# Designing a nanobody against a single-stranded DNA-binding protein

A surface that mixes positive and negative charges with a few nonpolar side chains poses a matching problem: polar groups give up water on binding and need new partners in return. The site on this single-stranded DNA-binding protein from the PVC group of bacteria, formed mainly by strands and loops, was such a surface. Every structure and binding effect described here was computed, and none was measured.

Target sequence: MASFNRVILMGNLTRDPDVRATGTTGMKVARLGIAVNERRKDRNGQIQDFPVFIDVDAWDKLAELCGQYLSKGRSILVEGRLQMDTWEKDGVRHQKLKVRASTIKFLPQGDRLNGGAPRQTAAESELGAAIAAPGAPAEPLENDPDNLPF

Starting nanobody: QVKLEESGGGLVQAGGSLRLSCAASERTLDTSSRAWFRQAPGAEREFVAVIAGLGGSTYYADSVKGRFTISRDNAKVTVYLQMNNLKREDTAVYFCAVALDGGDPDRLSDYDYWGQGTQVTVSS

Backbone model:
Amino acid sequence: MASFNRVILMGNLTRDPDVRATGTTGMKVARLGIAVNERRKDRNGQIQDFPVFIDVDAWDKLAELCGQYLSKGRSILVEGRLQMDTWEKDGVRHQKLKVRASTIKFLPQGDRLNGGAPRQTAAESELGAAIAAPGAPAEPLENDPDNLPF
Amino acid sequence: QVKLEESGGGLVQAGGSLRLSCAASERTLDTSSRAWFRQAPGAEREFVAVIAGLGGSTYYADSVKGRFTISRDNAKVTVYLQMNNLKREDTAVYFCAVALDGGDPDRLSDYDYWGQGTQVTVSS
Repeated sequence: MASFNRVILMGNLTRDPDVRATGTTGMKVARLGIAVNERRKDRNGQIQDFPVFIDVDAWDKLAELCGQYLSKGRSILVEGRLQMDTWEKDGVRHQKLKVRASTIKFLPQGDRLNGGAPRQTAAESELGAAIAAPGAPAEPLENDPDNLPF
Repeated sequence: QVKLEESGGGLVQAGGSLRLSCAASERTLDTSSRAWFRQAPGAEREFVAVIAGLGGSTYYADSVKGRFTISRDNAKVTVYLQMNNLKREDTAVYFCAVALDGGDPDRLSDYDYWGQGTQVTVSS
């Protein structure tokens, strides 16, 4: 039976990346939280932002680059697939969707809000051109300190 | 859909070597990871080695580190597992697998395609 699972999101980090090494292989994983805002009219006809919050996991080299170059507020474009984390705590089963990233493009930073023209470092330019990711999620039942990170 | 075919298995004496090959039916994406797993009779399938897509980093299970080497050809169609200094506990059916978006190397559900396996038997 055929299925298809792909997602493309553009949003801003809600926190700094959380980068860890797995205990089994030592491969790095980064967890990103992003907000994806939609502007639409509410029931009163006023334009409002309606955010979607979702976690993104990046693996191996992509995880390292995320930790090195991304921080809270940074815009990214991610392509990957939805993956369900499931775990049990105190007899209660929990589930949460996340994105396992295939690629992440680090979008231009909003440094102009600090009174300057937009800047792009050589590293950010190379990242924007060079990043192709293996993607991948962290094990949700392992030592995830948030358990339900936003 | 990618089809995977393992070859190179067989019977070998302890201390010997084998080289497994895993050919894909079509070129896999540069971002795909390729891995080897093994399953002994009555046991669960366990991780052996992975070569990550971008960058080509390799990772190994502790039980094979220093003895096994994973590699791939330049066209990323065939992946190899060189197995040296084989031990009786290495006896298993060896499977190759592809994770299209990478993933946790030790998590079976992160792999999208699997081969049918090749038997490796290490005699005393």

Numbering runs sequentially along each chain, without an antibody scheme. Target residues are labelled as such, and all others belong to the nanobody. Each round modified the parent, meaning the best design up to that point.

At the start, CDR3 residues Asp101, Asp110 and Asp112 formed salt bridges with target Arg6, Arg81 and Arg100. Framework Phe47, CDR2 Tyr59 and CDR3 Pro105 lay against target Thr25, the latter two also reaching target Met27.

Round 1. L54I/D104L/D112I made predicted affinity fall sharply. In the parent, Leu54 in CDR2 grazed target Asp60, Asp104 rested on target Trp59, and Asp112 paired with target Arg81. The variant had no reliable pose, so removing two acids near a basic surface was only a plausible cause.

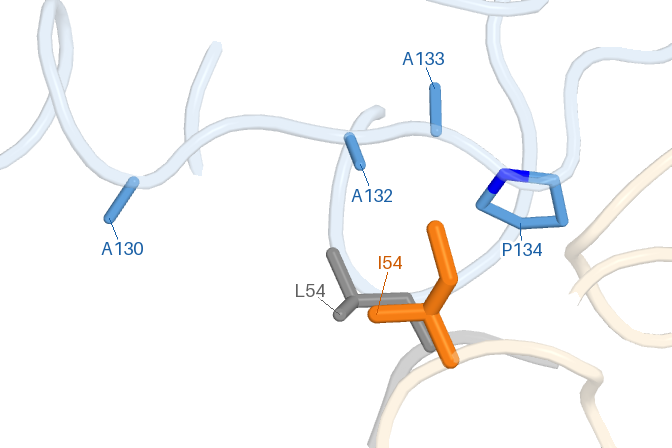
L54I overlaid on the parent's pose near target Ala132, Ala133 and Pro134, with the old side chain gray, the new one orange and target residues blue. In every panel, a dashed line is a polar contact in that particular model; the discussion ignores those that don't recur across predictions.

Round 2. With T28L/G102R, predicted binding was improved. Position 28 in CDR1 made no lasting contact either way. Gly102 had only brushed target Arg100, whereas Arg102 formed a salt bridge with target Asp144. That pairing may have helped, although the pose also moved. The variant became the parent.

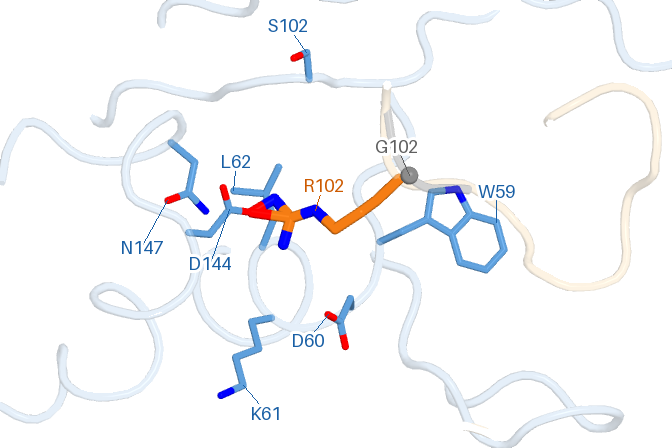
G102R with target Trp59, Asp60 and Asp144.

Round 3. A52T/L54A/D106E was superior by the score and was carried forward. Thr52 in CDR2 turned a marginal contact into packing and a hydrogen bond with target Asp60, while Ala54 gave up leucine's contact with target Pro145. Glu106, one carbon longer than aspartate, hydrogen-bonded to the previously grazed target Thr24 and lay against target Thr25. Arg102 also gained a backbone hydrogen bond to target Arg100. The added polar contacts probably contributed together.

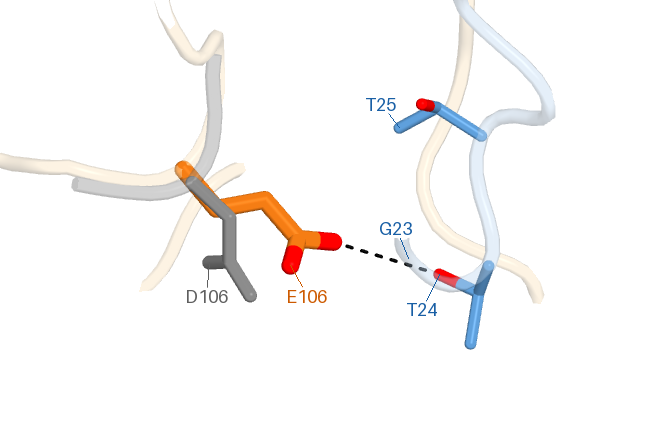
D106E beside target Gly23, Thr24 and Thr25.

Round 4. L100E/R102Y/R107N was expected to be a much weaker binder. Position 100 in CDR3 stayed marginal, and Tyr102 exchanged arginine's packing on target Trp59 for target Leu62. Arg107 had touched target Gln83, hydrogen-bonded to the target Met84 backbone and paired with target Asp85. The shorter, neutral asparagine kept none of these, a likely cost, and Asp101 and Pro105 each lost a contact too.

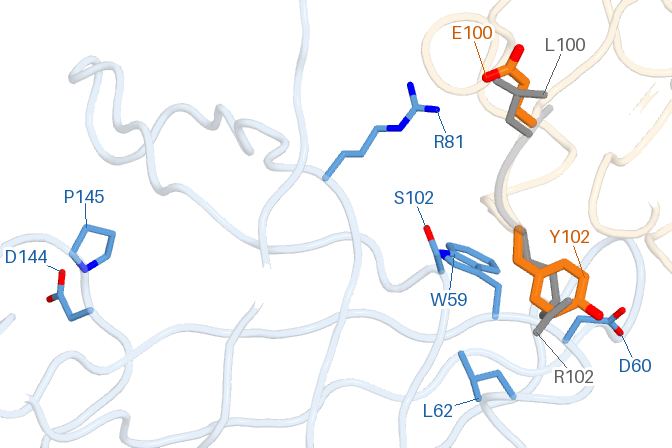
R102Y and L100E with target Trp59, Leu62 and Arg81.

Round 5. Predicted binding was greatly reduced by S57G/Y59R/R107A, and no dependable pose emerged. Ser57 in CDR2 had scarcely met target Asp60, but Tyr59 had hydrogen-bonded to it while covering target Thr25 and Met27. Removing both that ring and Arg107 may have loosened two separate anchors.

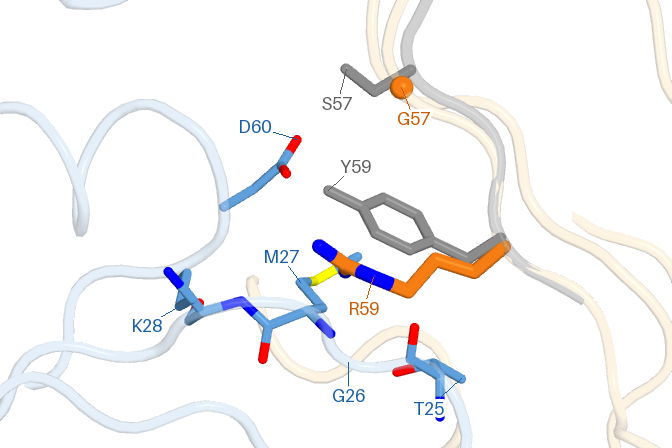
Y59R and S57G overlaid on the parent's pose, with target Thr25, Met27 and Asp60.

Round 6. T52P/A54L/R102G proved far inferior by the score. Proline, lacking a hydroxyl, still lay against target Asp60 but lost the hydrogen bond. Leu54 barely reached target Lys61 and Glu126, and Gly102 kept its backbone bond but no longer packed on target Trp59. Asp101, Pro105 and Arg107 also shed contacts, suggesting a wider disturbance of CDR3.

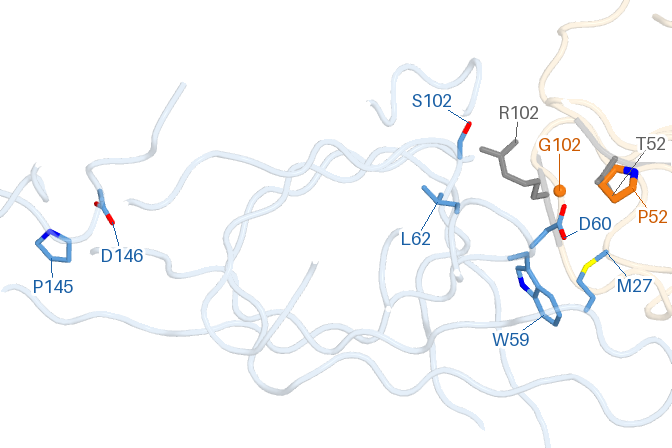
R102G and T52P with target Met27, Trp59 and Asp60.

Round 7. G53I/R102K left predicted binding essentially unchanged, and the parent was kept. Position 53 in CDR2 remained out of steady contact. Lys102 only skimmed the target, giving up arginine's packing on target Trp59 and its backbone bond to target Arg100, and Asp101 lost its own backbone bond there. Those contacts appeared dispensable in this setting.

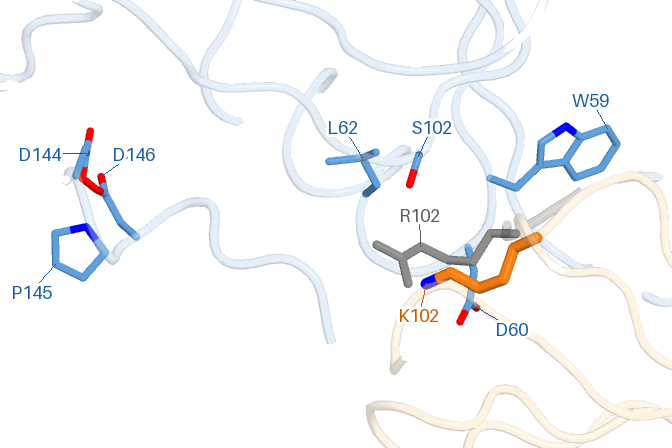
R102K near target Trp59, Asp60 and Leu62.

Round 8. After D101Y/R107F, predicted affinity fell steeply, and the variant could not be placed with confidence. Asp101 had bridged target Arg6 and Arg81 and hydrogen-bonded to target Ser102, while Arg107 had paired with target Asp85. Neutral rings cannot form salt bridges, which may explain the result.

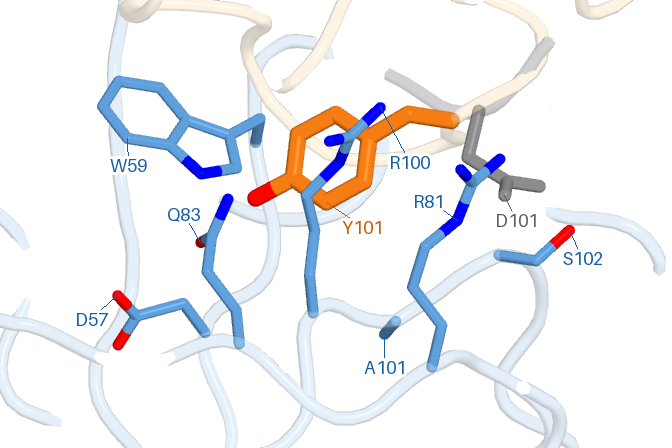
D101Y overlaid on the parent's pose, with target Arg81, Arg100 and Ser102.

Round 9. Predicted affinity rose with R34M/G53F/L100E, which became the parent. Positions 34 (CDR1) and 53 had no steady target contact before or after, and Glu100, like leucine, only grazed target Arg81. Elsewhere, Ser57 gained a hydrogen bond to target Asp60, while Arg102 and Asp110 lost backbone bonds to target Arg100. The contacts offered no clear explanation, though an indirect effect on loop shape was possible.

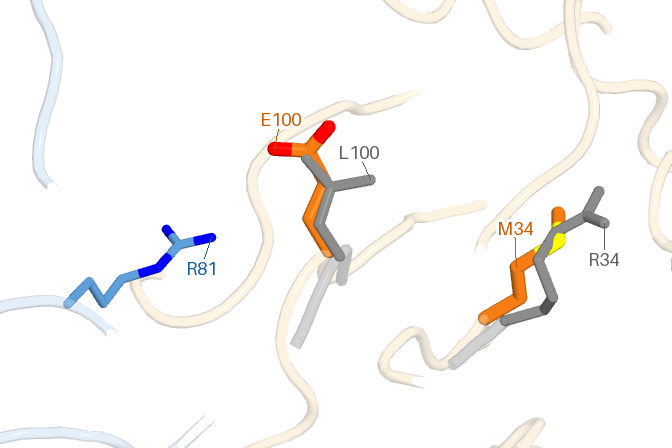
L100E and R34M, with target Arg81.

Round 10. A99E/D101V/D112N was inferior by the score. In CDR3, Glu99 made a new salt bridge with target Arg100, and Glu100 gained one with target Arg81. However, Val101 offered packing where aspartate had bridged target Arg6 and Arg81, and Asn112 lost its pairing with the latter. Acids at neighbouring positions apparently did not make up for the originals.

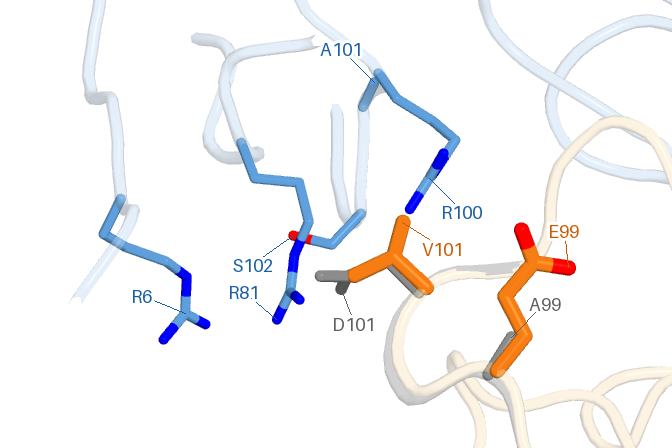
D101V and A99E with target Arg6, Arg81 and Arg100.

Round 11. For E100Y/D101L/E106R, predicted binding was reduced by a wide margin. Tyr100 stayed peripheral, and Arg106 added a hydrogen bond to the existing contact with target Thr24. Leu101 packed against target Arg81 through to the Arg100–Ser102 stretch but formed no salt bridges. The pose shifted, and Ser57 lost its bond to target Asp60. Nonpolar contact again seemed a poor exchange for charge at position 101.

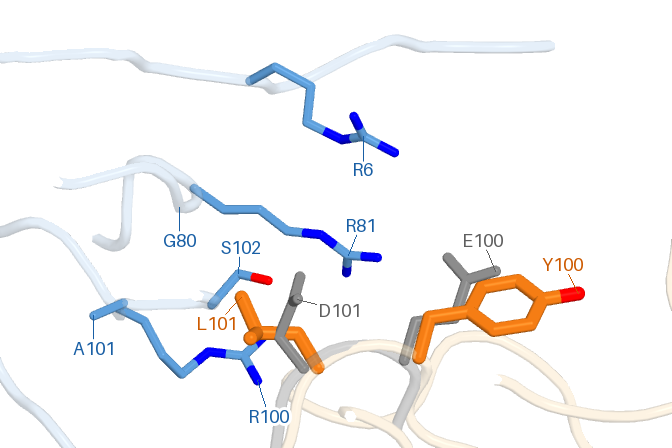
D101L and E100Y with target Arg6, Arg81 and Ser102.

Round 12. V50G/A54S/R107P was expected to bind far more weakly. In CDR2, Gly50 lost a faint contact with target Met27, and position 54 still just brushed target Asp60. Pro107 abandoned the salt bridge with target Asp85, and the pose changed. That loss, or altered loop geometry from proline and glycine, could have been responsible.

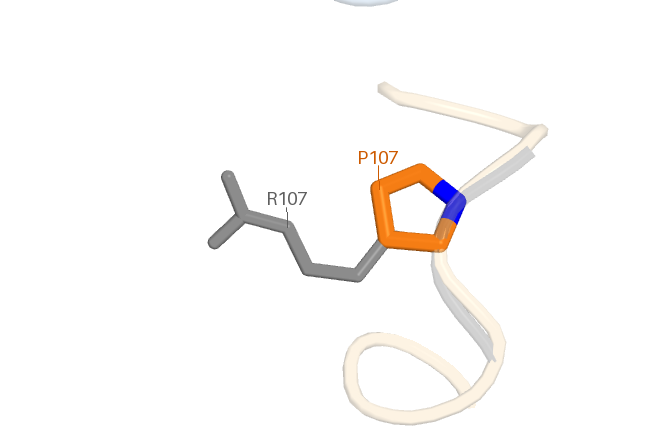
R107P with the parent overlaid on the new pose, and no target residue near enough to draw.

Round 13. V50I/T52K/D110G brought a large fall in predicted affinity. Ile50 drifted off target Met27, and Lys52, despite its complementary charge, barely met target Asp60, where threonine had hydrogen-bonded. Gly110 made a backbone bond to target Arg100 but lacked aspartate's salt bridge there and its hydrogen bond to target Gln83. Asp101 also lost its backbone bond. The missing polar pairs were the likeliest cause.

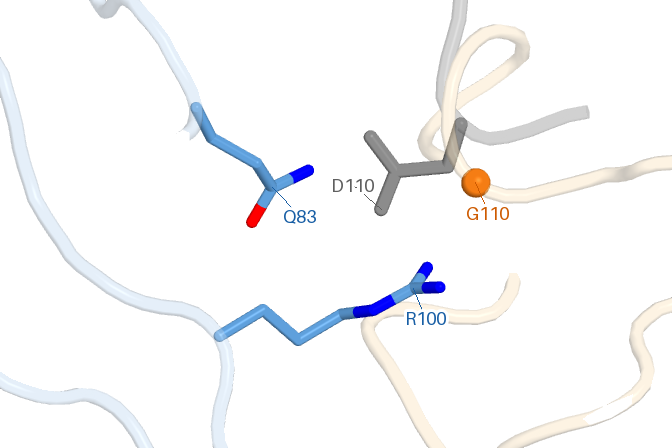
D110G with target Gln83 and Arg100.

Round 14. With T52I/A54G/D101H, predicted binding was reduced. Ile52 added packing on target Met27 but could not hydrogen-bond to target Asp60, and position 54 remained marginal. His101 hydrogen-bonded to target Arg6 and Ser102 yet lost both salt bridges, while Glu100 picked one up with target Arg81. Hydrogen bonds seemed an incomplete replacement for the carboxylate.

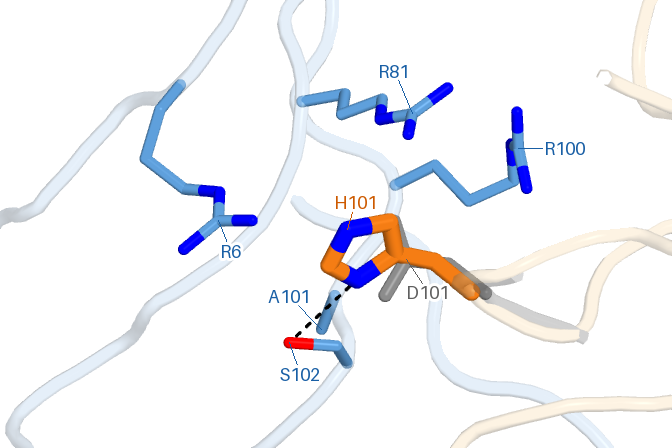
D101H with target Arg6, Arg81 and Ser102.

Round 15. T52I/Y59L/R102V was expected to be a weaker binder. Ile52 and Leu59 both touched target Met27, but neither kept its predecessor's hydrogen bond to target Asp60. Val102 traded a bond to the target Ser102 backbone for packing on target Trp59. Glu106 gained bonds to the target backbone, while Pro105 left target Thr25 and Arg107 left target Asp85. Losing two hydroxyl partners of target Asp60 probably contributed.

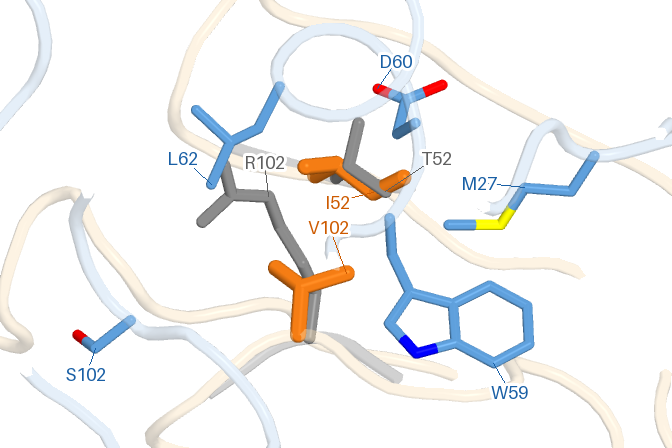
R102V and T52I with target Met27, Trp59 and Asp60.

Round 16. By the score, S57R/Y59I/R102F was markedly inferior. Arg57 replaced serine's hydrogen bond to target Asp60 with a salt bridge, while Ile59 kept target Thr25 and Met27 but lost target Asp60. Phe102 left the target Ser102 backbone to lie on target Met27 and Asp60, and the pose shifted. The new charge pair evidently did not offset the other changes.

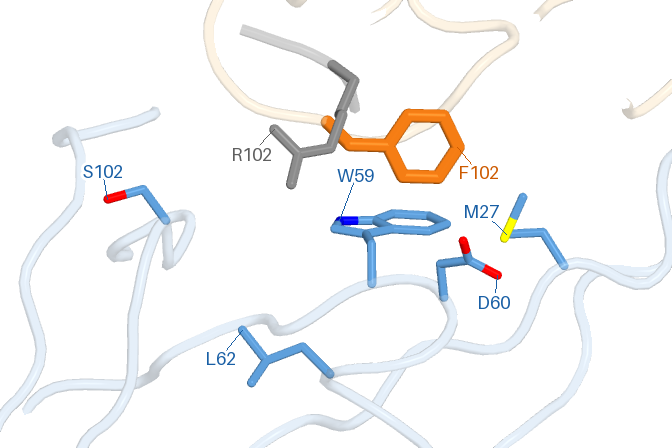
R102F with target Met27, Trp59 and Asp60.

Round 17. Predicted affinity fell with A54R/P105A. Arg54 brushed more target residues than alanine had but engaged none firmly. Pro105 had nestled against target Thr25, Met27 and Trp59, whereas alanine only grazed target Met27. Arg102 and Glu106 gained contacts, but Arg107 lost its salt bridge, suggesting that proline both filled space and positioned the loop.

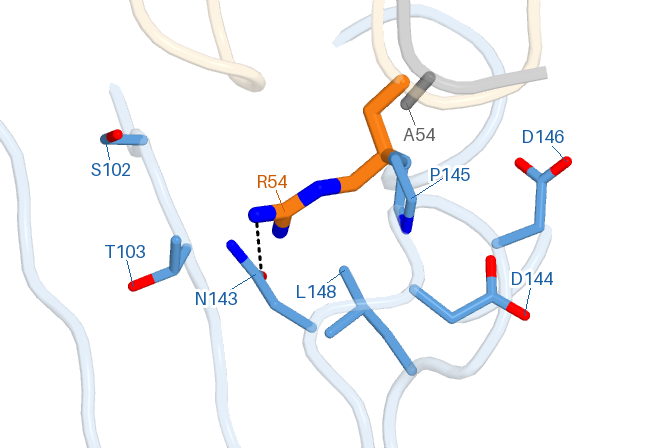
A54R with target Ser102, Thr103, Pro145 and Asp146.

The best design was the parent established in round 9, carrying T28L/R34M/A52T/G53F/L54A/L100E/G102R/D106E. It was far superior to the start by the score, and its interface was predicted with confidence.

Final nanobody: QVKLEESGGGLVQAGGSLRLSCAASERLLDTSSMAWFRQAPGAEREFVAVITFAGGSTYYADSVKGRFTISRDNAKVTVYLQMNNLKREDTAVYFCAVAEDRGDPERLSDYDYWGQGTQVTVSS

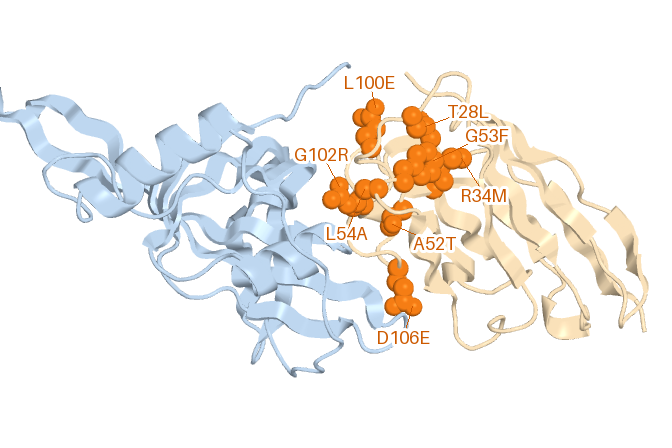
The whole final complex, with the target pale blue, the nanobody pale orange and side chains that differ from the start as orange spheres.

Because substitutions always came in groups, the preferences at individual positions remain inferences. The predictions favor acids facing the target's arginines: Asp101 for target Arg6 and Arg81, Asp110 for target Arg100 and Gln83, and Asp112 for target Arg81. They favor Arg107 opposite target Asp85, despite the like charge of target Lys98 nearby.

Around target Asp60, they favor the hydroxyls of Thr52, Ser57 and Tyr59. The Tyr59 ring and Pro105, supported by Phe47 and Asp104, cover target Thr25, Met27 and Trp59, with Glu106 against target Thr24. Position 102 did best with a long basic side chain, although its contacts varied.

The predictions argue against replacing these charges with neutral bulk, removing the hydroxyls around target Asp60, or trimming Pro105. Contacts added elsewhere did not compensate for such losses in the modelled complexes.